Interviewer: The target is ribosomal RNA large subunit methyltransferase E, from an uncultured marine bacterium.

Target sequence: MKKIKGVHFIKGDINKLADRSQIYAKMNKADLVLSDIAPNISGIEDVDQANFVEILESILSICSDLLKINGVLVMKFFIGSSYDFSRGKLKQSFSKVATYKPDSSRRSSNEVFFVCNGYKD

Starting nanobody: QVKLEESGGGLVQAGRSLRLSCAASEHISNFAVMGWFRQAPGKERESVAVIAISSVYTSYADSVKGRFTISRDNAKKTLYLQMNSLKPEDTAVYYCAATTPDDPVKVSWGQGTQVTVSS

In silico complex, binder last:
Amino acid sequence: MKKIKGVHFIKGDINKLADRSQIYAKMNKADLVLSDIAPNISGIEDVDQANFVEILESILSICSDLLKINGVLVMKFFIGSSYDFSRGKLKQSFSKVATYKPDSSRRSSNEVFFVCNGYKD
Amino acid sequence: QVKLEESGGGLVQAGRSLRLSCAASEHISNFAVMGWFRQAPGKERESVAVIAISSVYTSYADSVKGRFTISRDNAKKTLYLQMNSLKPEDTAVYYCAATTPDDPVKVSWGQGTQVTVSS
């Protein structure tokens, strides 16, 4: 993966986020954080929706270490019963929150991306 | 290995209240998601109330909104379900459920506690 100045990528298994927290605290802050973390699905809808919010909370905690004031977060998310709560939570940390659905999908999909501008701290 | 143990079930008159407890083998902050499910005879197990532990996001089934409240006590390692204004339709075996951040697809279940609401 090509390293891009001013950008932090958060990739990989959600199960390993806690192990990386001490590393993140020592890193320089960036103008952009990109999260490609996808939740594992239990198949129980309400559990999966609640877990999506837990993942969002973890990513916000990482942003406090990795993202500059006025920086941008782009993160994967999924439409469902937790969507409004999650968007509201992001608005507490960012001045603007937009939702984009990728055009590349030819099938019905609940995958979206939050694009969050103006990180407040 | 997560262990969950429900208590507080029983026979109760319609319109009354009951509080279920779920004792966990670990501190509540170690879980990602916890919740209450129920299963009436001949029916599928259904979600009643779920809480995301860190974010405090909660979700309730439409049939229990305004009557049931999920809560926890971290010091006691206990999840609660306060059930007010009980109806005969609430009669079921109630199960506690939890996931951990390390393996959020593996839902751990308690043994269940019977709640019977008489008219």
């Amino acid at each position: 993966m090509k390293k891009i100045k001013g950008v932090h990528f958060i990739k990989g298994d959600i199960n390993k986020l806690a192990d990386r927290s001490q590393i993140y605290a020592k890193m320089n802050k960036a103008d952009l954080v990109l999260s490609d973390i996808a939740p594992n699905i239990s198949g129980i809808e309400d559990v999966d929706q609640a877990n999506f919010v837990e993942i969002l909370e973890s990513i916000l905690s990482i942003c406090s270490d990795l993202l500059k004031i006025n920086g941008v977060l782009v993160m994967k998310f999924f439409i469902g019963s937790s969507y409004d709560f999650s968007r509201g939570k992001l608005k507490q940390s960012f001045s603007k929150v937009a939702t984009y659905k990728p055009d590349s999908s030819r099938r019905s999909s609940n995958e979206v991306f939050f694009v969050c501008n103006g990180y407040k701290d | 290995q997560v262990k969950l143990e429900e208590s507080g079930g029983g026979l109760v008159q319609a319109g009354r209240s009951l509080r279920l407890s779920c004792a966990a083998s670990e501190h509540i902050s170690n879980f990602a998601v916890m919740g209450w499910f129920r299963q009436a005879p001949g029916k599928e197990r259904e979600s009643v109330a779920v809480i995301a532990i860190s974010s405090v996001y909660t979700s309730y089934a439409d049939s229990v909104k305004g009557r049931f409240t999920i809560s926890r006590d971290n010091a006691k390692k206990t999840l609660y379900l306060q059930m007010n204004s009980l109806k005969p339709e609430d009669t079921a075996v109630y199960y506690c459920a939890a996931t951990t951040p390390d393996d959020p697809v593996k839902v751990s279940w308690g043994q269940g506690t019977q709640v019977t609401v008489s008219s």

Designer: Every structure and outcome here is computed rather than measured.

Interviewer: Numbering sequentially along each chain, the first round puts arginine in place of Pro104 in the binder's CDR3. The starting design has no reliable pose to show contacts. Which binds more tightly?

Designer: The variant, by prediction, and it becomes the baseline. Arg104 rests against target Asn51 and hydrogen-bonds to it through the backbone. Removing proline may free the loop to fit.

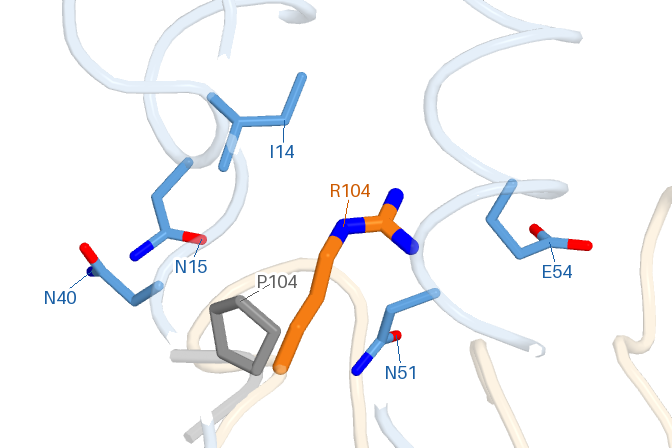
Arginine in place of Pro104, with the old side chain gray, the new one orange, and target Ile14, Asn15, Asn40, Asn51 and Glu54 blue. Throughout, dashed lines are the polar contacts of just the one model drawn; the text counts only contacts that most of the models share.

Interviewer: Take isoleucine in place of Tyr57 in CDR2 and tryptophan in place of Asp102 in CDR3. Tyr57 lies against target Ala50, Val53, Ser82 and Phe85 and hydrogen-bonds to Ser81's backbone; Asp102 grazes target Asn15. Stronger or weaker?

Designer: Far weaker in the prediction, with no dependable pose. Losing the ring's broad packing could explain it, though the tryptophan may contribute.

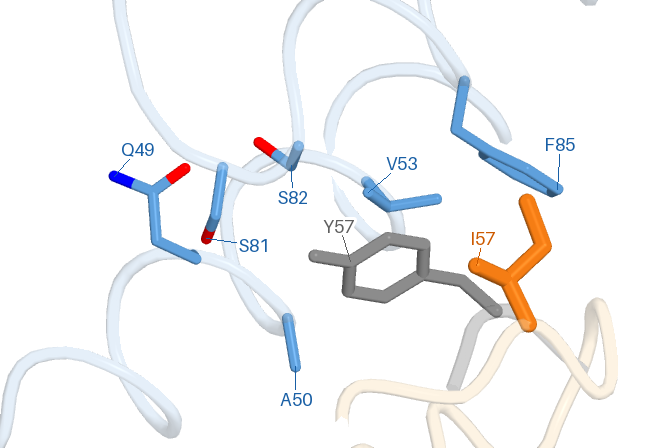
Isoleucine in place of Tyr57, overlaid on the earlier pose beside target Ala50, Val53, Ser82 and Phe85.

Interviewer: In CDR2, Ser55 makes a backbone hydrogen bond to target Glu54 and touches target Glu57. Would lysine in its place help?

Designer: No, it is expected to hinder engagement. No reliable pose emerges despite the nearby acids, so contacts cannot say why.

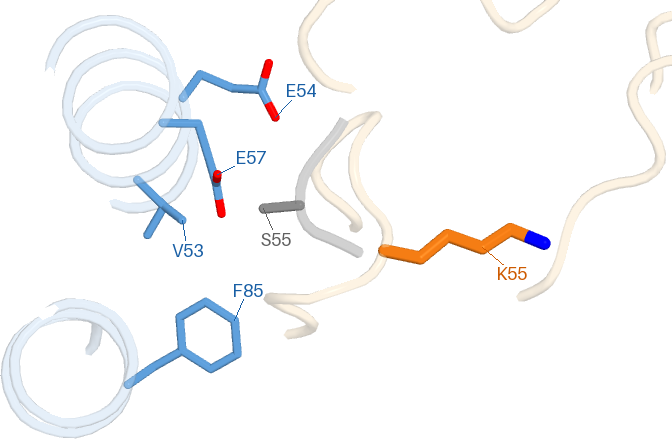
Lysine in place of Ser55, overlaid on the earlier pose beside target Glu54 and Glu57.

Interviewer: Is tryptophan in place of Val33, with leucine in place of Ser54, neutral? CDR1's Val33 contacts target Val47, Ala50 and Asn51; CDR2's Ser54 hydrogen-bonds to target Glu54 through backbone and side chain.

Designer: No, it is predicted to be detrimental. Trp33 keeps only Val47, Leu54 trades the side-chain bond for packing, and the binder loses contacts with target Ile41 and Ile44 while gaining some elsewhere. The added bulk may tilt it.

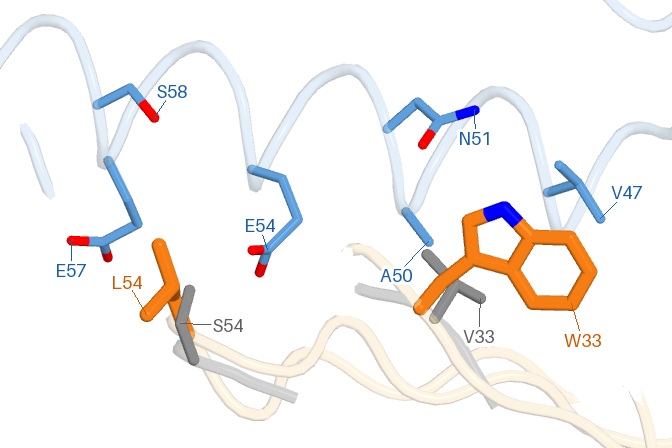
Tryptophan in place of Val33 and leucine in place of Ser54, near target Val47, Ala50, Asn51 and Glu54.

Interviewer: Compare arginine in place of Ser54, that same partner of target Glu54, with the baseline. Which binds more tightly?

Designer: Neither; their predictions look equivalent. Arg54 adds a salt bridge with Glu54 and a hydrogen bond to target Ser58, but immobilizing a long side chain may offset those gains.

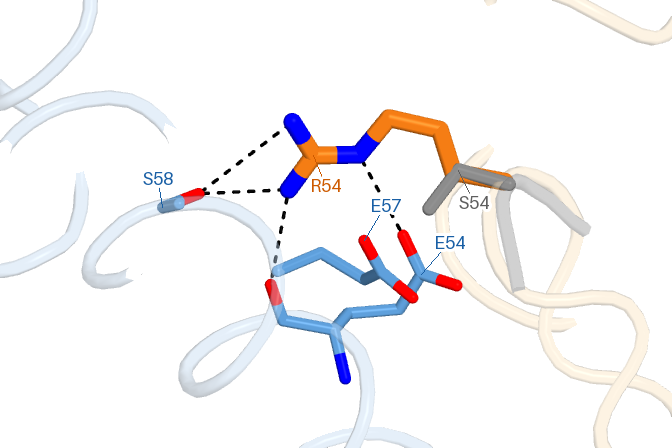
Arginine in place of Ser54, near target Glu54, Glu57 and Ser58.

Interviewer: Consider phenylalanine in place of Tyr57, on the target's Val53 and Phe85 patch, and aspartate in place of Arg104, on target Asn51. Stronger or weaker?

Designer: Neither; predicted binding is comparable. Phe57 keeps the packing without the bond to target Ser81, suggesting the ring matters more than the hydroxyl. Asp104 only brushes target Asn15, so the earlier gain may owe more to removing proline than adding arginine.

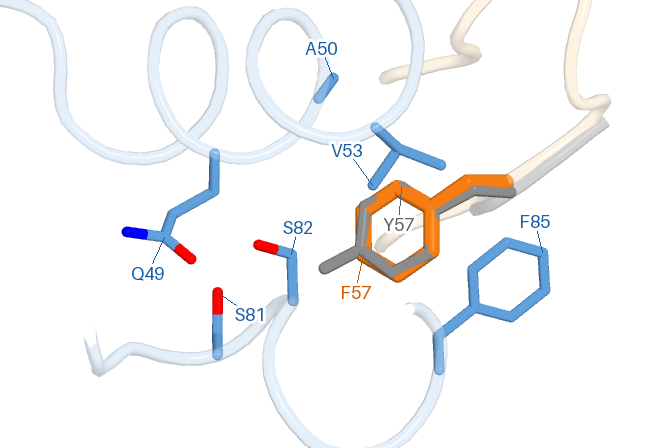
Phenylalanine in place of Tyr57, near target Ala50, Val53, Ser81, Ser82 and Phe85.

Interviewer: Would asparagine in place of Ser55, beside target Glu54 and Glu57, help alongside valine in place of Tyr57 on that patch?

Designer: No, they are expected to hinder engagement severely. The binder finds no convincing pose. Valine probably cannot cover what the ring did, though neither substitution is isolated.

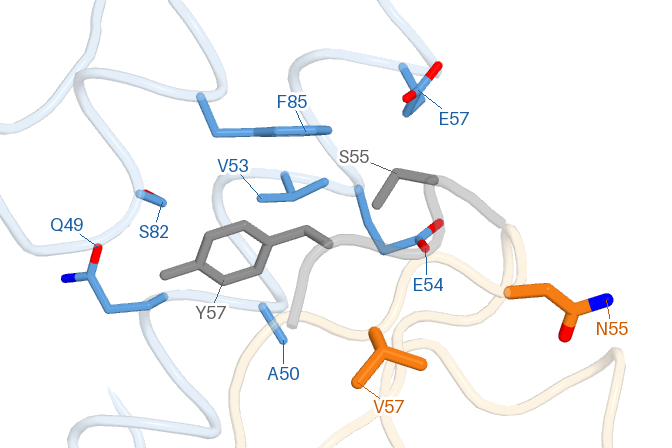
Valine in place of Tyr57 and asparagine in place of Ser55, with target Val53, Glu54, Glu57 and Phe85.

Interviewer: Is leucine in place of Ala32, with histidine in place of Ala52, neutral? CDR1's Ala32 skims target Asn51 and Glu54; CDR2's Ala52 sits against target Ala50 and Glu54.

Designer: No, modelled binding suffers. Both new residues touch Glu54, but binder Ile53 and Ser54 lose their backbone bonds to it. Larger side chains may prop the loop away.

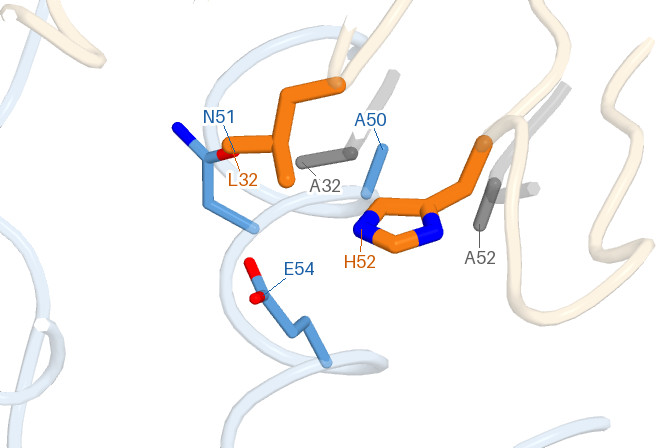
Histidine in place of Ala52 and leucine in place of Ala32, near target Ala50, Asn51 and Glu54.

Interviewer: Now lysine in place of Ser54, which bonds to target Glu54, and isoleucine in place of Tyr57, which covers target Val53 and Phe85. Does variant or baseline bind more tightly?

Designer: The baseline, by a wide predicted margin. The variant has no trustworthy pose. Since binder position 54 tolerates arginine, the missing ring is the likelier cause.

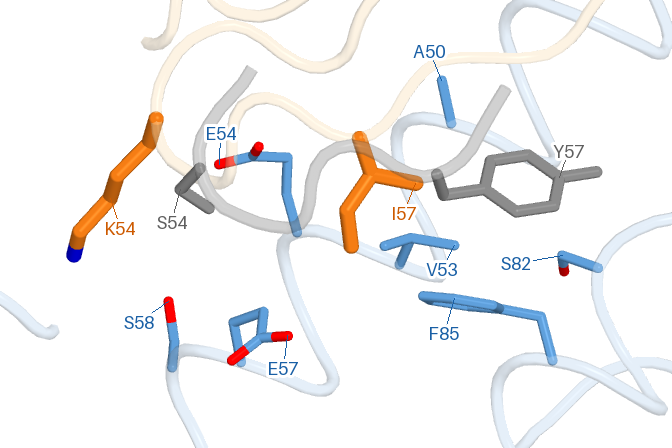
Isoleucine in place of Tyr57 and lysine in place of Ser54, with target Val53, Glu54 and Phe85.

Interviewer: With glutamine in place of Ser55, next to target Glu54 and Glu57, is binding stronger or weaker?

Designer: Weaker, as modelled. Gln55 reaches target Val53 and hydrogen-bonds to target Lys89, but its backbone bond to Glu54 disappears, as does binder Tyr57's bond to target Ser81. This turn may need a small residue.

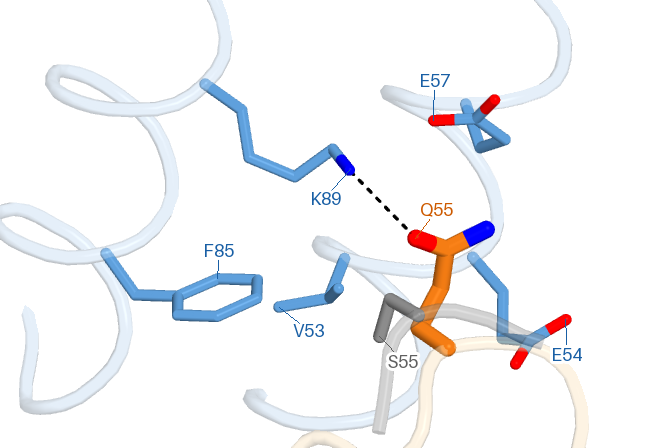
Glutamine in place of Ser55, near target Val53, Glu54, Glu57 and Lys89.

Interviewer: CDR3's Asp103 only grazes target Asn15. Would histidine in its place help?

Designer: No, predicted engagement seems unaffected. His103 makes no lasting contact, so the position probably contributes little.

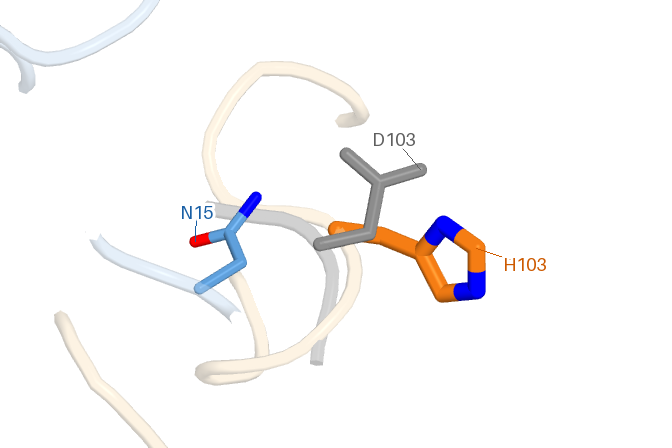
Histidine in place of Asp103, near target Asn15.

Interviewer: Is alanine in place of Pro101, another CDR3 residue skimming target Asn15, neutral?

Designer: Yes, by prediction. Binder Arg104 gains a hydrogen bond to Asn15, but Ala101 stays marginal, perhaps too distant to matter.

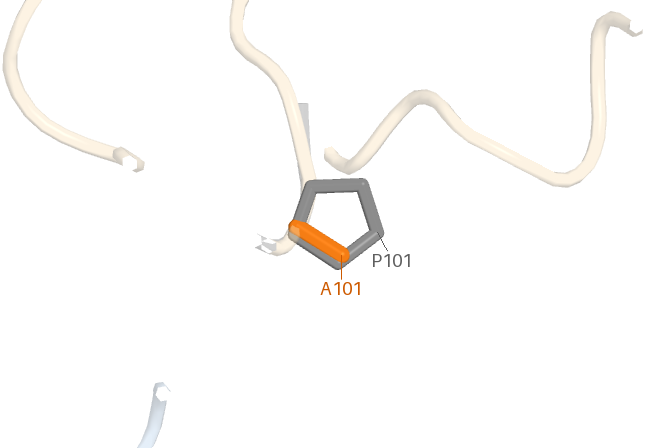
Alanine in place of Pro101, with no target residue close enough to draw.

Interviewer: Compare the baseline with arginine in place of Asp102 plus proline in place of Val105. In CDR3, Asp102 brushes target Asn15, while Val105 lies along the target loop at Asn40, Ile41 and Ser42. Which binds more tightly?

Designer: The variant is predicted to, and becomes the baseline. Both positions keep their contacts, binder Arg104's backbone bond moves from target Asn51 to Asn15, and binder Ser55 gains a bond to target Glu54. Proline may steady CDR3, or the charge reversal may suit this acidic face; their contributions cannot be separated.

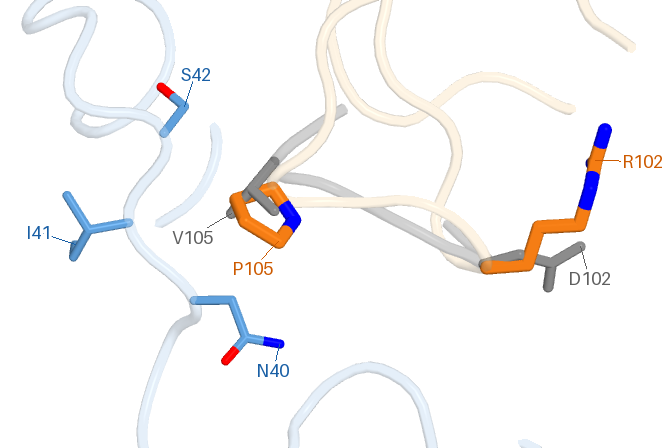
Proline in place of Val105 and arginine in place of Asp102, with target Asn40, Ile41 and Ser42.

Interviewer: CDR3's Val107 leans on target Ile44. With tyrosine in its place, stronger or weaker?

Designer: Weaker, the prediction says. Tyr107 reaches target Val47 and Asn51 but leaves Ile44, as does binder Trp109, while binder Val33 and Phe37 lose Val47. The ring seems to disrupt a hydrophobic cluster.

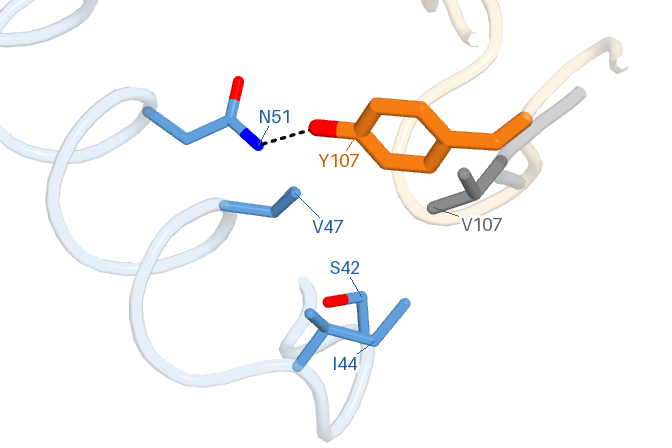
Tyrosine in place of Val107, near target Ile44, Val47 and Asn51.

Interviewer: Would lysine in place of Pro101, on the fringe of target Asn15, help?

Designer: Yes, it is expected to help, and it joins the baseline. Lys101 only brushes target Ile14, Asn15 and Glu54, while binder Ala32 settles against Glu54 and binder Arg104 against Asn15. Since alanine made no difference on the earlier baseline, positive charge near Glu54 is a plausible reason.

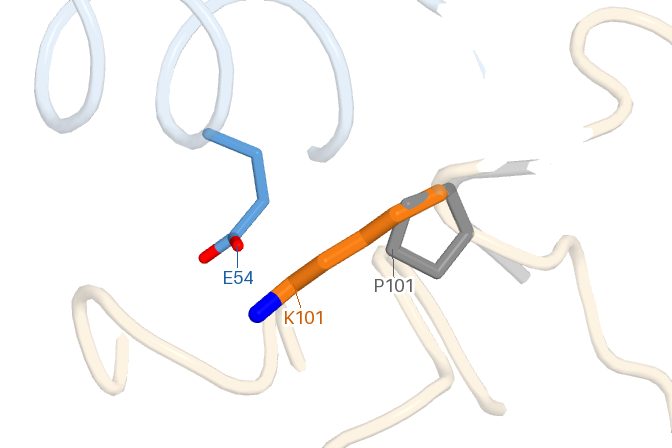
Lysine in place of Pro101, near target Glu54.

Interviewer: CDR1's Ile28 has no persistent target contact. Is leucine in its place neutral?

Designer: Yes, computed binding is about the same. Leu28 also stays off the target, which probably explains it.

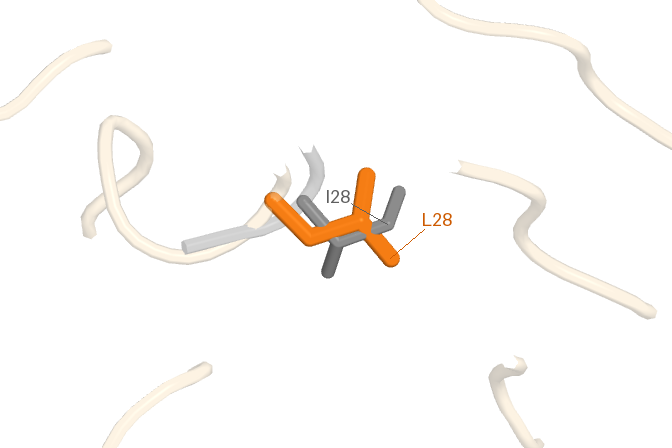
Leucine in place of Ile28, with no target residue close enough to draw.

Interviewer: Take proline in place of Arg104 and isoleucine in place of Pro105. Arg104 touches target Ile14 and bonds to Asn15 and Asn51; Pro105 covers target Asn40 through Ser42. Does variant or baseline bind more tightly?

Designer: The baseline, by far, in the prediction. No reliable pose remains. As in the starting design, proline at 104 may restrict the backbone and remove a hydrogen-bond donor, though Ile105 could share responsibility.

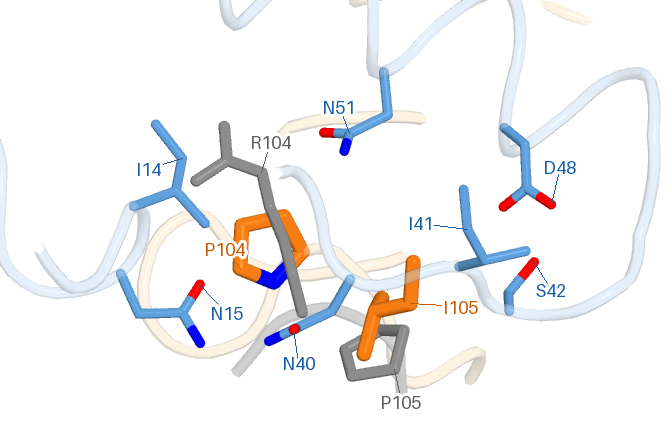
Proline in place of Arg104 and isoleucine in place of Pro105, overlaid on the earlier pose beside target Asn15, Ile41 and Asn51.

Interviewer: CDR3's Thr99 lightly touches target Val47. With proline in its place, stronger or weaker?

Designer: Much weaker, as computed. Pro99 presses on Val47, but binder Val33, Phe37 and Ser47 lose their packing against target Val47, Ile44 and Asp46, respectively. Despite new contacts around CDR2, proline may distort the base of CDR3 and shift the binder.

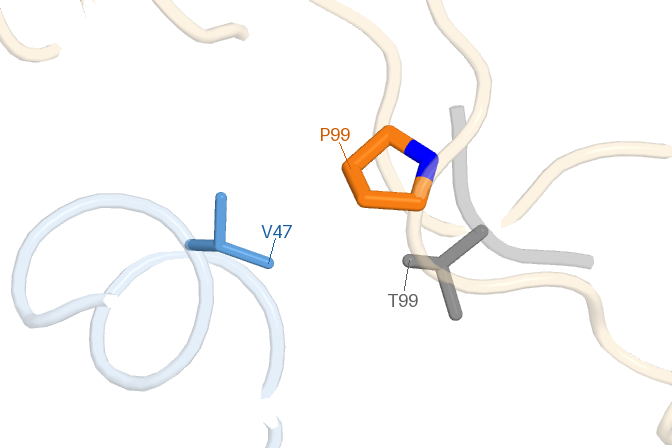
Proline in place of Thr99, near target Val47.

Interviewer: Would arginine in place of Lys101, which skims target Ile14, Asn15 and Glu54, help?

Designer: No, modelled engagement seems unaffected. Arg101 forms a salt bridge with Glu54, but lysine may already supply the useful charge.

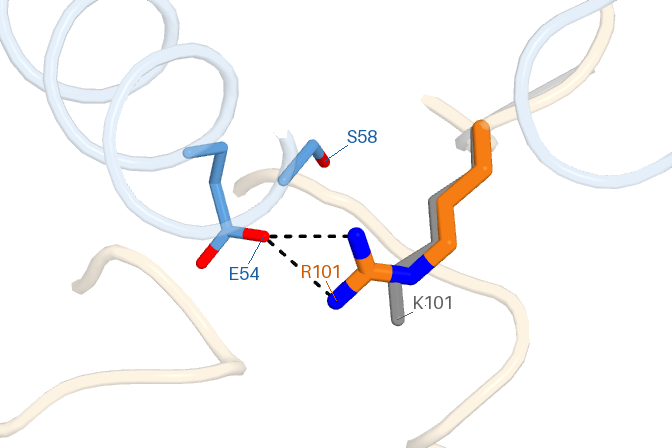
Arginine in place of Lys101, near target Glu54 and Ser58.

Interviewer: Which design is best overall?

Designer: The one carrying Lys101, Arg102, Arg104 and Pro105. It is predicted to bind far better than the start, with a confidently modelled interface.

Final sequence: QVKLEESGGGLVQAGRSLRLSCAASEHISNFAVMGWFRQAPGKERESVAVIAISSVYTSYADSVKGRFTISRDNAKKTLYLQMNSLKPEDTAVYYCAATTKRDRPKVSWGQGTQVTVSS

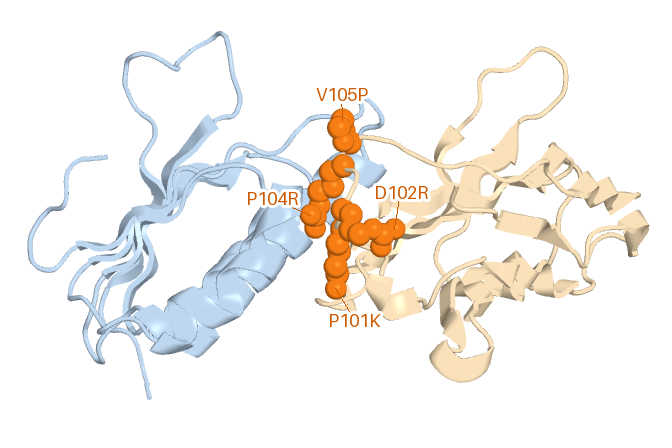
The final complex, with the target pale blue, the binder pale orange, and side chains that differ from the start as orange spheres.

Interviewer: What does this target want from a binder?

Designer: The predictions favor an aromatic ring at binder position 57, covering target Ala50, Val53, Ser82 and Phe85. They favor backbone hydrogen bonds from binder residues 53 through 55 to target Glu54, with serine at 55 and probably small residues at 32 and 52. Binder Val33, Phe37, Val107 and Trp109 supply hydrophobic packing around target Ile44 and Val47.

In CDR3, they favor a positive side chain at 101, a residue other than proline at 104, beside target Asn15 and Asn51, and Arg102 together with Pro105, the latter against the target loop.

They disfavor proline at binder position 99, tyrosine at 107 and, judging from paired substitutions, branched aliphatic residues at 57 and extra bulk at 33. New contacts tend not to improve predicted binding when they displace those already holding the interface together.